Researcher: The target is an antirestriction protein from Gammaproteobacteria: MTELVLLSPEEIQKMRYDSFNQADLKAFQSLQAADYPTYSIAMAHTLYMWENTLFHEARRLSDNYRGAGIWETKSGFFVLQSDDVFTCETGYGETFELNALEFSIVANLFALSKVSIMSLNKNRDVNRRAVFFSDYIKDVISKNRDILNTRAIYILID

The starting minibinder is: MHEKVLEKLKQIKEELEAGNIKEAAELAEEIKEIMEANGVDMSRYHPKRQYIYLKAIIRAKAEGDPDYAEALDFYIEKEEELV

Modelled complex:
């Protein structure tokens, strides 16, 4: 099983401009808990926008994604649990075959970009959270260059 | 199923605007029941999270947080797209 090296609490603290960023990340990772955790309305609103947009983006990114599978949250973003290979194409005709983790990263980054745009100058609490999670994912990519096709990821999201 | 869920979401909006928290919570349970009756496995991550988000919205109104309204309107908008 491929395991991401996640950011330490100290690294997350260096990222934050808002007092709630570490709590937000912990709340996200708890979404798979068996009970029904309590979330702030700002976090719940962000999560609903993010999740809704994510499924749309995943379907757009690859014909191989048919809507099946569980997206786990332990990494601090949605990671599709699949053994499939996902074919994704750039706007320049170059194609990449991504594993589920790489596909998930690309899908999440597109989704968070859309949430950031939709919330800009409309809902600061949602916008700040979308920006935080986007930056968090990019930092996770940088820590995991040895197990990720980072070239493909960066080209696809450009 | 989505037409019935949308109807209940709009009723939740009316009840919350009137301050009727208990009535809104009962309607949220009815949405869960509608989804279950249509074969949705509520233990799966996505439907479970949607129910959790709805309860967070209702609780926010109960706590006097006006930001519940924008979140609920987004939920209604997305359900309308499925009808």
């Amino acid at each position: 099983m491929t395991e991401l090296v996640l950011l330490s609490p100290e690294e997350i603290q260096k990222m934050r401009y808002d007092s709630f960023n570490q709590a937000d990340l912990k709340a996200f990772q708890s979404l798979q808990a068996a009970d029904y955790p309590t979330y702030s309305i700002a976090m719940a609103h962000t999560l609903y926008m993010w999740e809704n947009t994510l499924f749309h983006e995943a379907r757009r990114l690859s014909d191989n994604y048919r809507g099946a599978g569980i997206w786990e949250t332990k990494s601090g973003f949605f990671v599709l649990q699949s053994d499939d290979v996902f074919t994704c194409e750039t706007g320049y005709g170059e194609t990449f075959e991504l594993n589920a983790l790489e596909f998930s990263i690309v899908a999440n980054l597109f989704a968070l970009s859309k949430v950031s745009i939709m919330s800009l100058n409309k809902n600061r609490d949602v916008n700040r959270r979308a920006v935080f999670f986007s930056d968090y994912i990019k930092d996770v990519i940088s820590k995991n260059r040895d197990i990720l096709n980072t070239r493909a990821i960066y080209i696809l999201i450009d | 199923m989505h037409e019935k869920v949308l109807e209940k979401l709009k009723q939740i909006k009316e009840e919350l605007e009137a301050g009727n928290i208990k009535e809104a919570a009962e309607l949220a349970e009815e949405i869960k029941e509608i989804m279950e009756a249509n074969g949705v496995d509520m233990s799966r991550y996505h439907p479970k999270r949607q129910y959790i988000y709805l309860k967070a919205i209702i609780r926010a109104k109960a706590e006097g947080d006006p930001d519940y309204a924008e979140a609920l309107d987004f939920y209604i908008e997305k359900e309308e797209e499925l009808v």

Modeller: All structures and binding outcomes here are computed predictions, not laboratory measurements.

Researcher: What does A71K do in the binder's fourth helix?

Modeller: It is predicted to bind more weakly than the start, which remains the current lead. A71 sits against target I41 and H45, and with lysine there is no reliable placement of the binder. A long, charged side chain probably fits that space poorly.

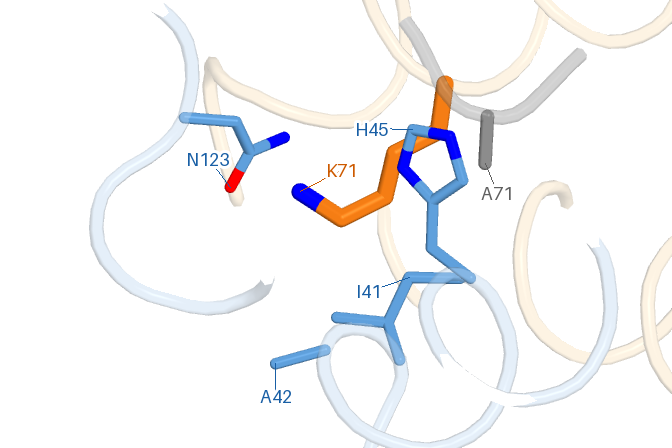
A71K is shown near target I41 and H45, with the old side chain gray, the new one orange and target residues blue. Each close-up shows one of several predicted models, with close polar atoms joined by dashes; some don't hold up in repeat predictions, and the text doesn't count them.

Researcher: What about Y45P+Q50R+Y53F+F74Y, across helices 3 and 4?

Modeller: This candidate is predicted to bind more tightly and becomes the current lead. Position 45 trades contact with target Q32 for a brush with I70, while R50 adds a hydrogen bond to its contact with target Y48. F53, lacking tyrosine's hydroxyl, keeps target A44 and Y48 but exchanges L47 for H45. The ring at 74 still lies against target Y48 and M49. No single replacement can take the credit.

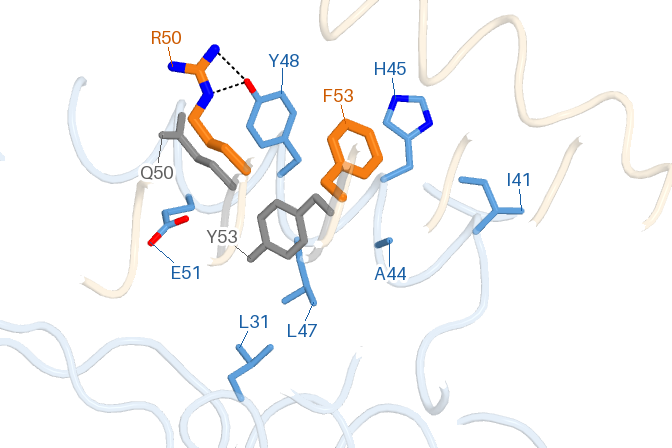
Y53F and Q50R appear with target A44, H45, L47 and Y48.

Researcher: How does K48G fare in helix 3?

Modeller: Predicted binding is about the same, so lysine stays. It only grazes target A34, and glycine only grazes target Y36, suggesting there is little to lose.

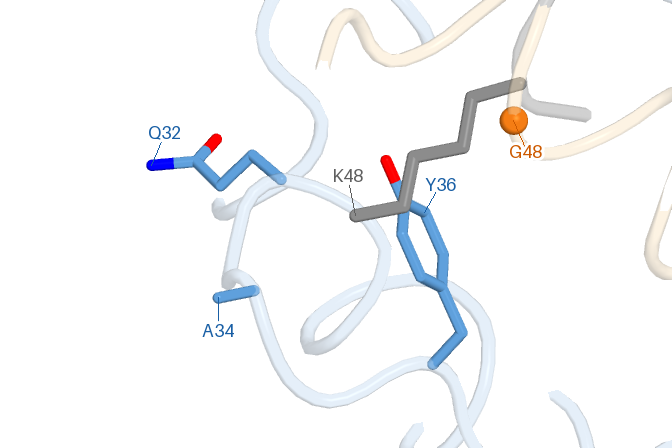
K48G is drawn beside target Q32, A34 and Y36.

Researcher: And K48R?

Modeller: Again the prediction hardly moves, and the current lead stands. Arginine's branched tip hydrogen-bonds to the target backbone at L31, A33 and A34, where lysine makes only light contact. The cost of immobilizing it and stripping away its water may offset those bonds.

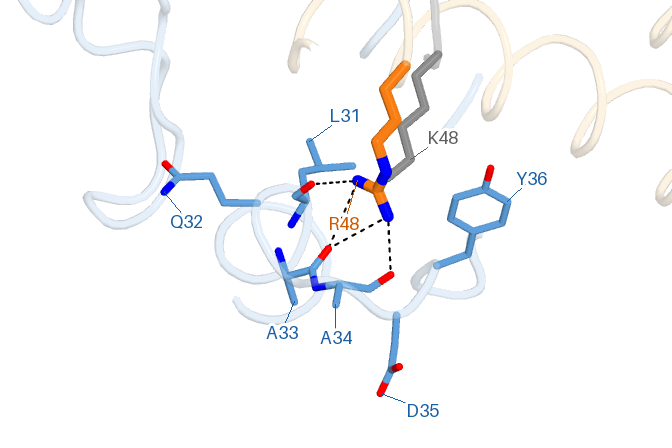
K48R is shown with target L31, A33 and A34.

Researcher: What happens with K55L, further along that helix?

Modeller: It is expected to bind about as tightly, and is not kept. K55 has no steady target partner, whereas leucine rests against target Y36. An added hydrophobic contact need not bring a gain.

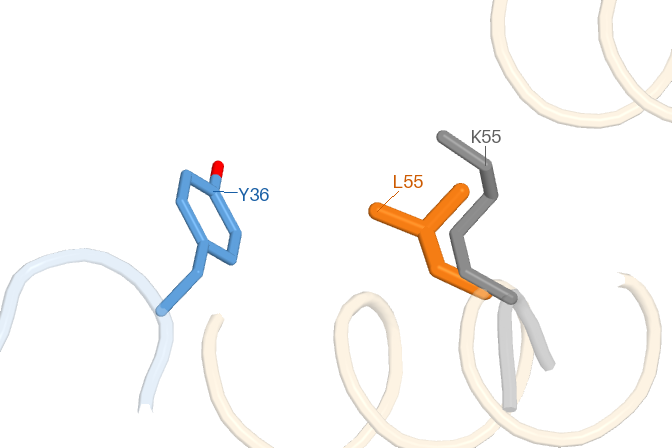
K55L appears next to target Y36.

Researcher: How about K48V+R49K+R50V+A71Q?

Modeller: That combination is predicted to bind far more weakly and is dropped. In the current lead, R49 touches target L31 and forms a salt bridge with target E51, R50 hydrogen-bonds to target Y48, and A71 fits against target I41 and H45. The new contacts cannot be assigned with confidence. Crowding at 71 would agree with A71K, but any of the replacements could contribute.

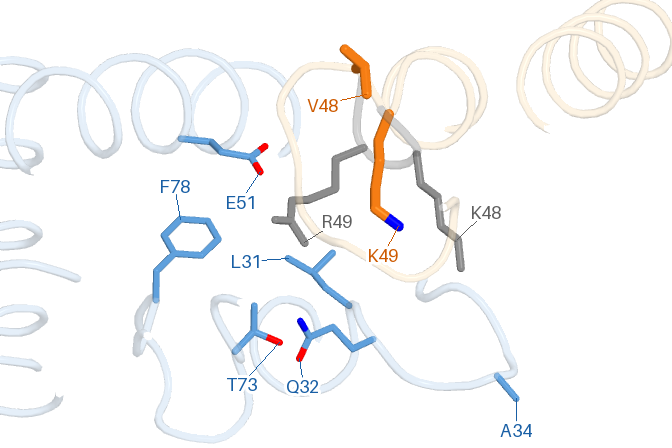
R49K and K48V are shown with target L31, A34 and E51.

Researcher: What does R50W do alone?

Modeller: Predicted binding is far weaker, so R50 stays. This helix 3 arginine lies against target Y48 and hydrogen-bonds to it, while tryptophan yields no trustworthy bound arrangement. Its rigid, bulky ring may not fit where a flexible polar chain does.

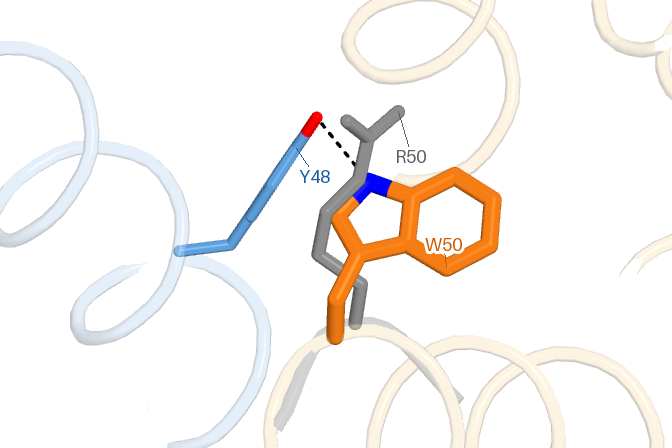
R50W is drawn beside target Y48.

Researcher: And R49K+K55R+R59H+E70H?

Modeller: This too is predicted to bind far more weakly, and is set aside. It alters R49, which pairs with target E51; R59, which hydrogen-bonds to the backbone of target Y39; and E70, which meets target H45 and hydrogen-bonds to N123. The resulting complex is too uncertain to interpret. R49K appears in the other rejected combination as well, making it a suspect without isolating it.

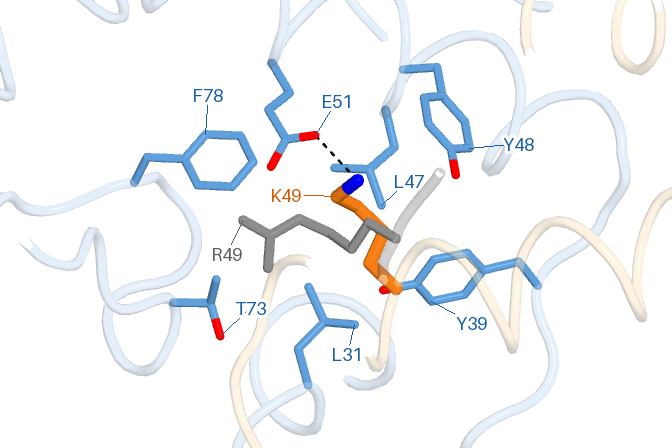
R49K appears with target L31, E51 and F78.

Researcher: What comes of R59W in helix 3?

Modeller: Modelled binding is essentially unchanged, and arginine is retained. Tryptophan exchanges the backbone hydrogen bond at target Y39 for contact with Y36 and P37. Elsewhere, binder R44 and P45 settle against target I70 and R49 reaches target F78, but I52 loses target Y36 and F53 loses target H45. These shifts may cancel out.

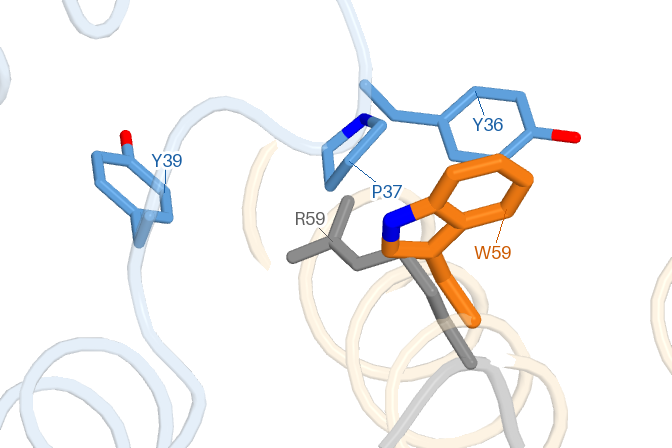
R59W is shown near target Y36, P37 and Y39.

Researcher: What about I52L, in the same helix?

Modeller: It is predicted to bind more tightly, making it the current lead. Isoleucine touches target Y36 and Y39, and leucine only Y36. However, binder K48 gains a hydrogen bond to the backbone of target A33, and binder K78 reaches target Y48. Moving the side chain's branch point may let the helices sit better.

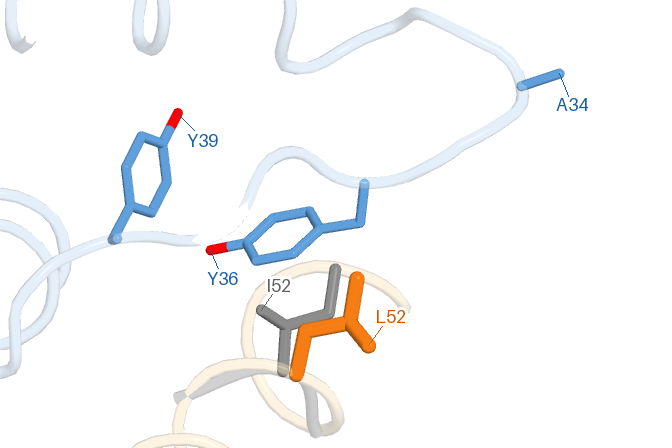
I52L is drawn with target A34, Y36 and Y39.

Researcher: How does R49N+D67Y+E70S+Y75V compare?

Modeller: The prediction is for far weaker binding, so none of these carries forward. N49 touches target L47 and hydrogen-bonds to E51, but loses arginine's salt bridge and its contact with target L31. In helix 4, S70 gives up target N123 and scarcely reaches H45. Y67 removes a negative charge near target D125, meets target I41 and hydrogen-bonds to H45 and N123, while V75 keeps contact with target Y48. The losses at 49 and 70 plausibly outweigh the additions, though neither is isolated.

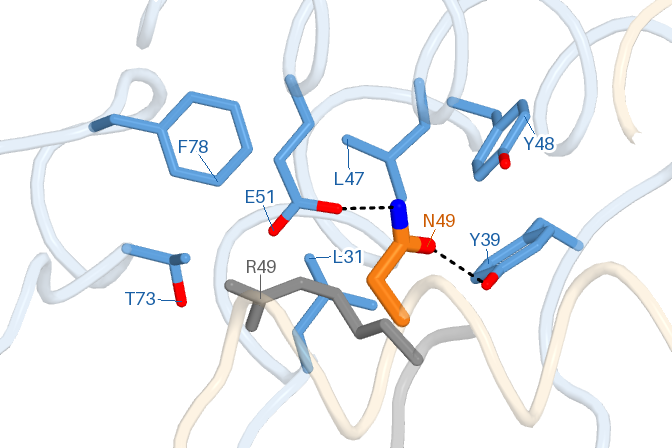
R49N appears near target L31, L47 and E51.

Researcher: And P45K, at the start of helix 3?

Modeller: This candidate is predicted to bind more weakly, and proline stays. Lysine swaps proline's contact with target Q32 for a salt bridge with target E72. Binder R59 gains a backbone hydrogen bond at target P37, but K48 loses its bond to target A33 and K78 leaves target Y48. Proline often suits a helix's first turn, which may matter more than the added charge pair.

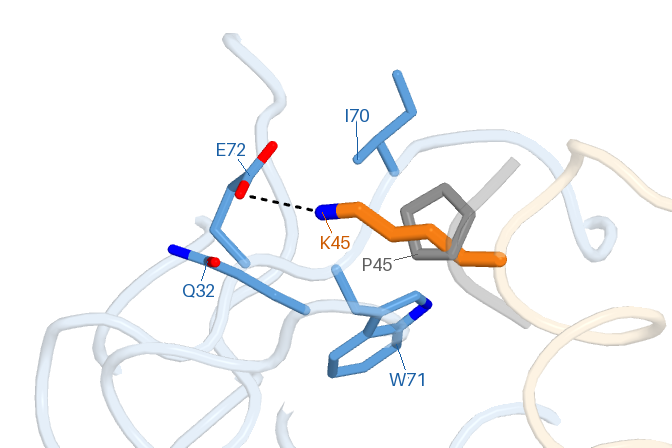
P45K is shown with target Q32, I70 and E72.

Researcher: What does R50Q, restoring the starting residue, do?

Modeller: Tighter binding is predicted, and this becomes the current lead. Arginine here rests against target Y48 without its earlier hydrogen bond. Glutamine only skims that ring, and binder K48 loses its bond to target A33, so the contacts do not explain the gain. A replacement carried in with a successful group need not be the best choice for its position.

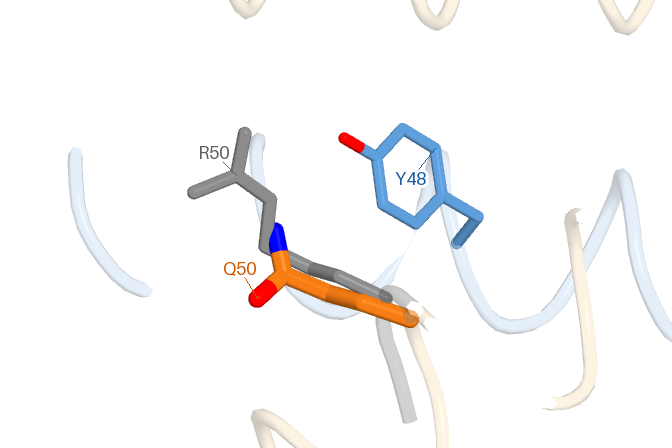
R50Q is drawn next to target Y48.

Researcher: How about D67G in helix 4?

Modeller: It is predicted to bind more tightly and takes over as the current lead. Aspartate puts a negative charge near target D125, whereas glycine just brushes target I41. Binder K55 and A56 now meet target P37, and K48 hydrogen-bonds to the backbone of target A34. Relief of charge repulsion is a likely reason.

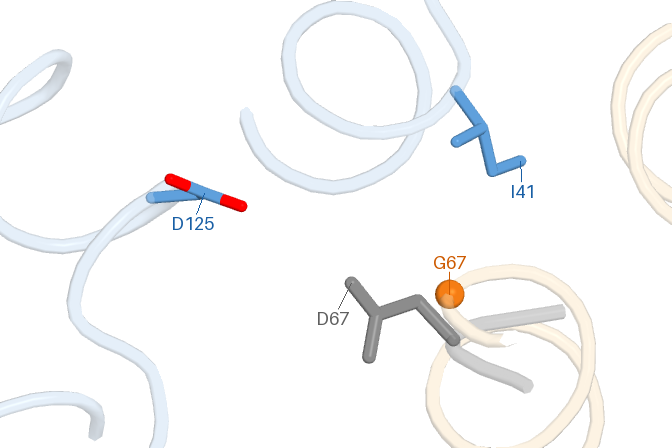
D67G appears with target I41 and D125.

Researcher: What happens with H46V+K55W+A60V+Y74F?

Modeller: It is expected to bind far more weakly, leaving the current lead in place. Beforehand, H46 hydrogen-bonds to target E51 and touches F55, K55 meets target P37, A60 meets target I41, and Y74 covers target H45, Y48 and M49. Afterward, no dependable binding geometry emerges. Losing histidine's bond or crowding position 60 could be responsible, but the effects cannot be separated.

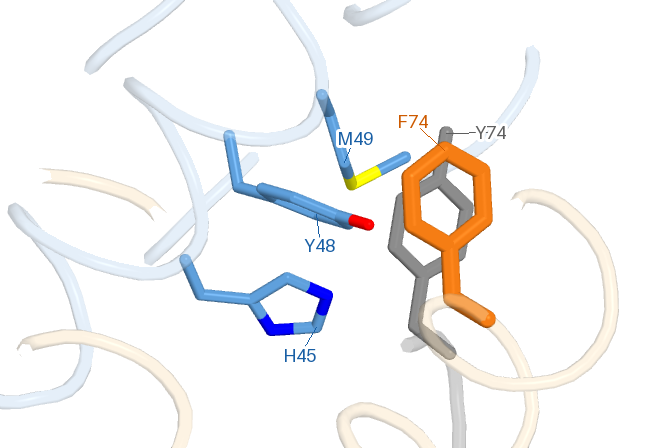
Y74F is shown beside target H45, Y48 and M49.

Researcher: Which candidate is best overall?

Modeller: The one carrying Y45P+I52L+Y53F+D67G+F74Y, which is predicted to bind far more tightly than the start: MHEKVLEKLKQIKEELEAGNIKEAAELAEEIKEIMEANGVDMSRPHPKRQYLFLKAIIRAKAEGDPGYAEALDYYIEKEEELV

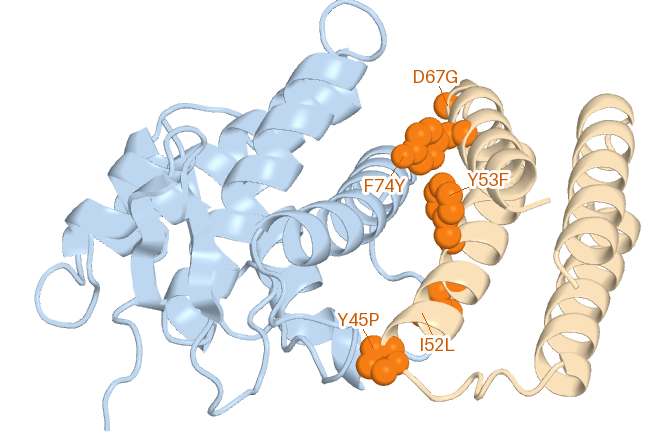
The whole final complex shows the target in pale blue and the binder in pale orange, with side chains that differ from the start as orange spheres.

Researcher: What does this target want from a binder?

Modeller: The predictions favor a hydrophobic face on helices 3 and 4, with leucine at 52 against target Y36, aromatic rings at 53, 74 and 75 around target Y48, and small alanines at 60 and 71 against target I41. Around that face, they favor keeping H46 and a positively charged R49 at target E51, and E70 at target N123. Of all these positions, only 52 and 71 have support from single replacements.

They also favor proline over lysine at 45, glutamine at 50, and glycine over aspartate at 67, near target D125. Positions 48, 55 and 59 appear tolerant, and replacements that add contacts there bring no predicted gain. The choices to avoid are lysine at 71, tryptophan at 50, and combinations that disturb the binder residues holding target E51.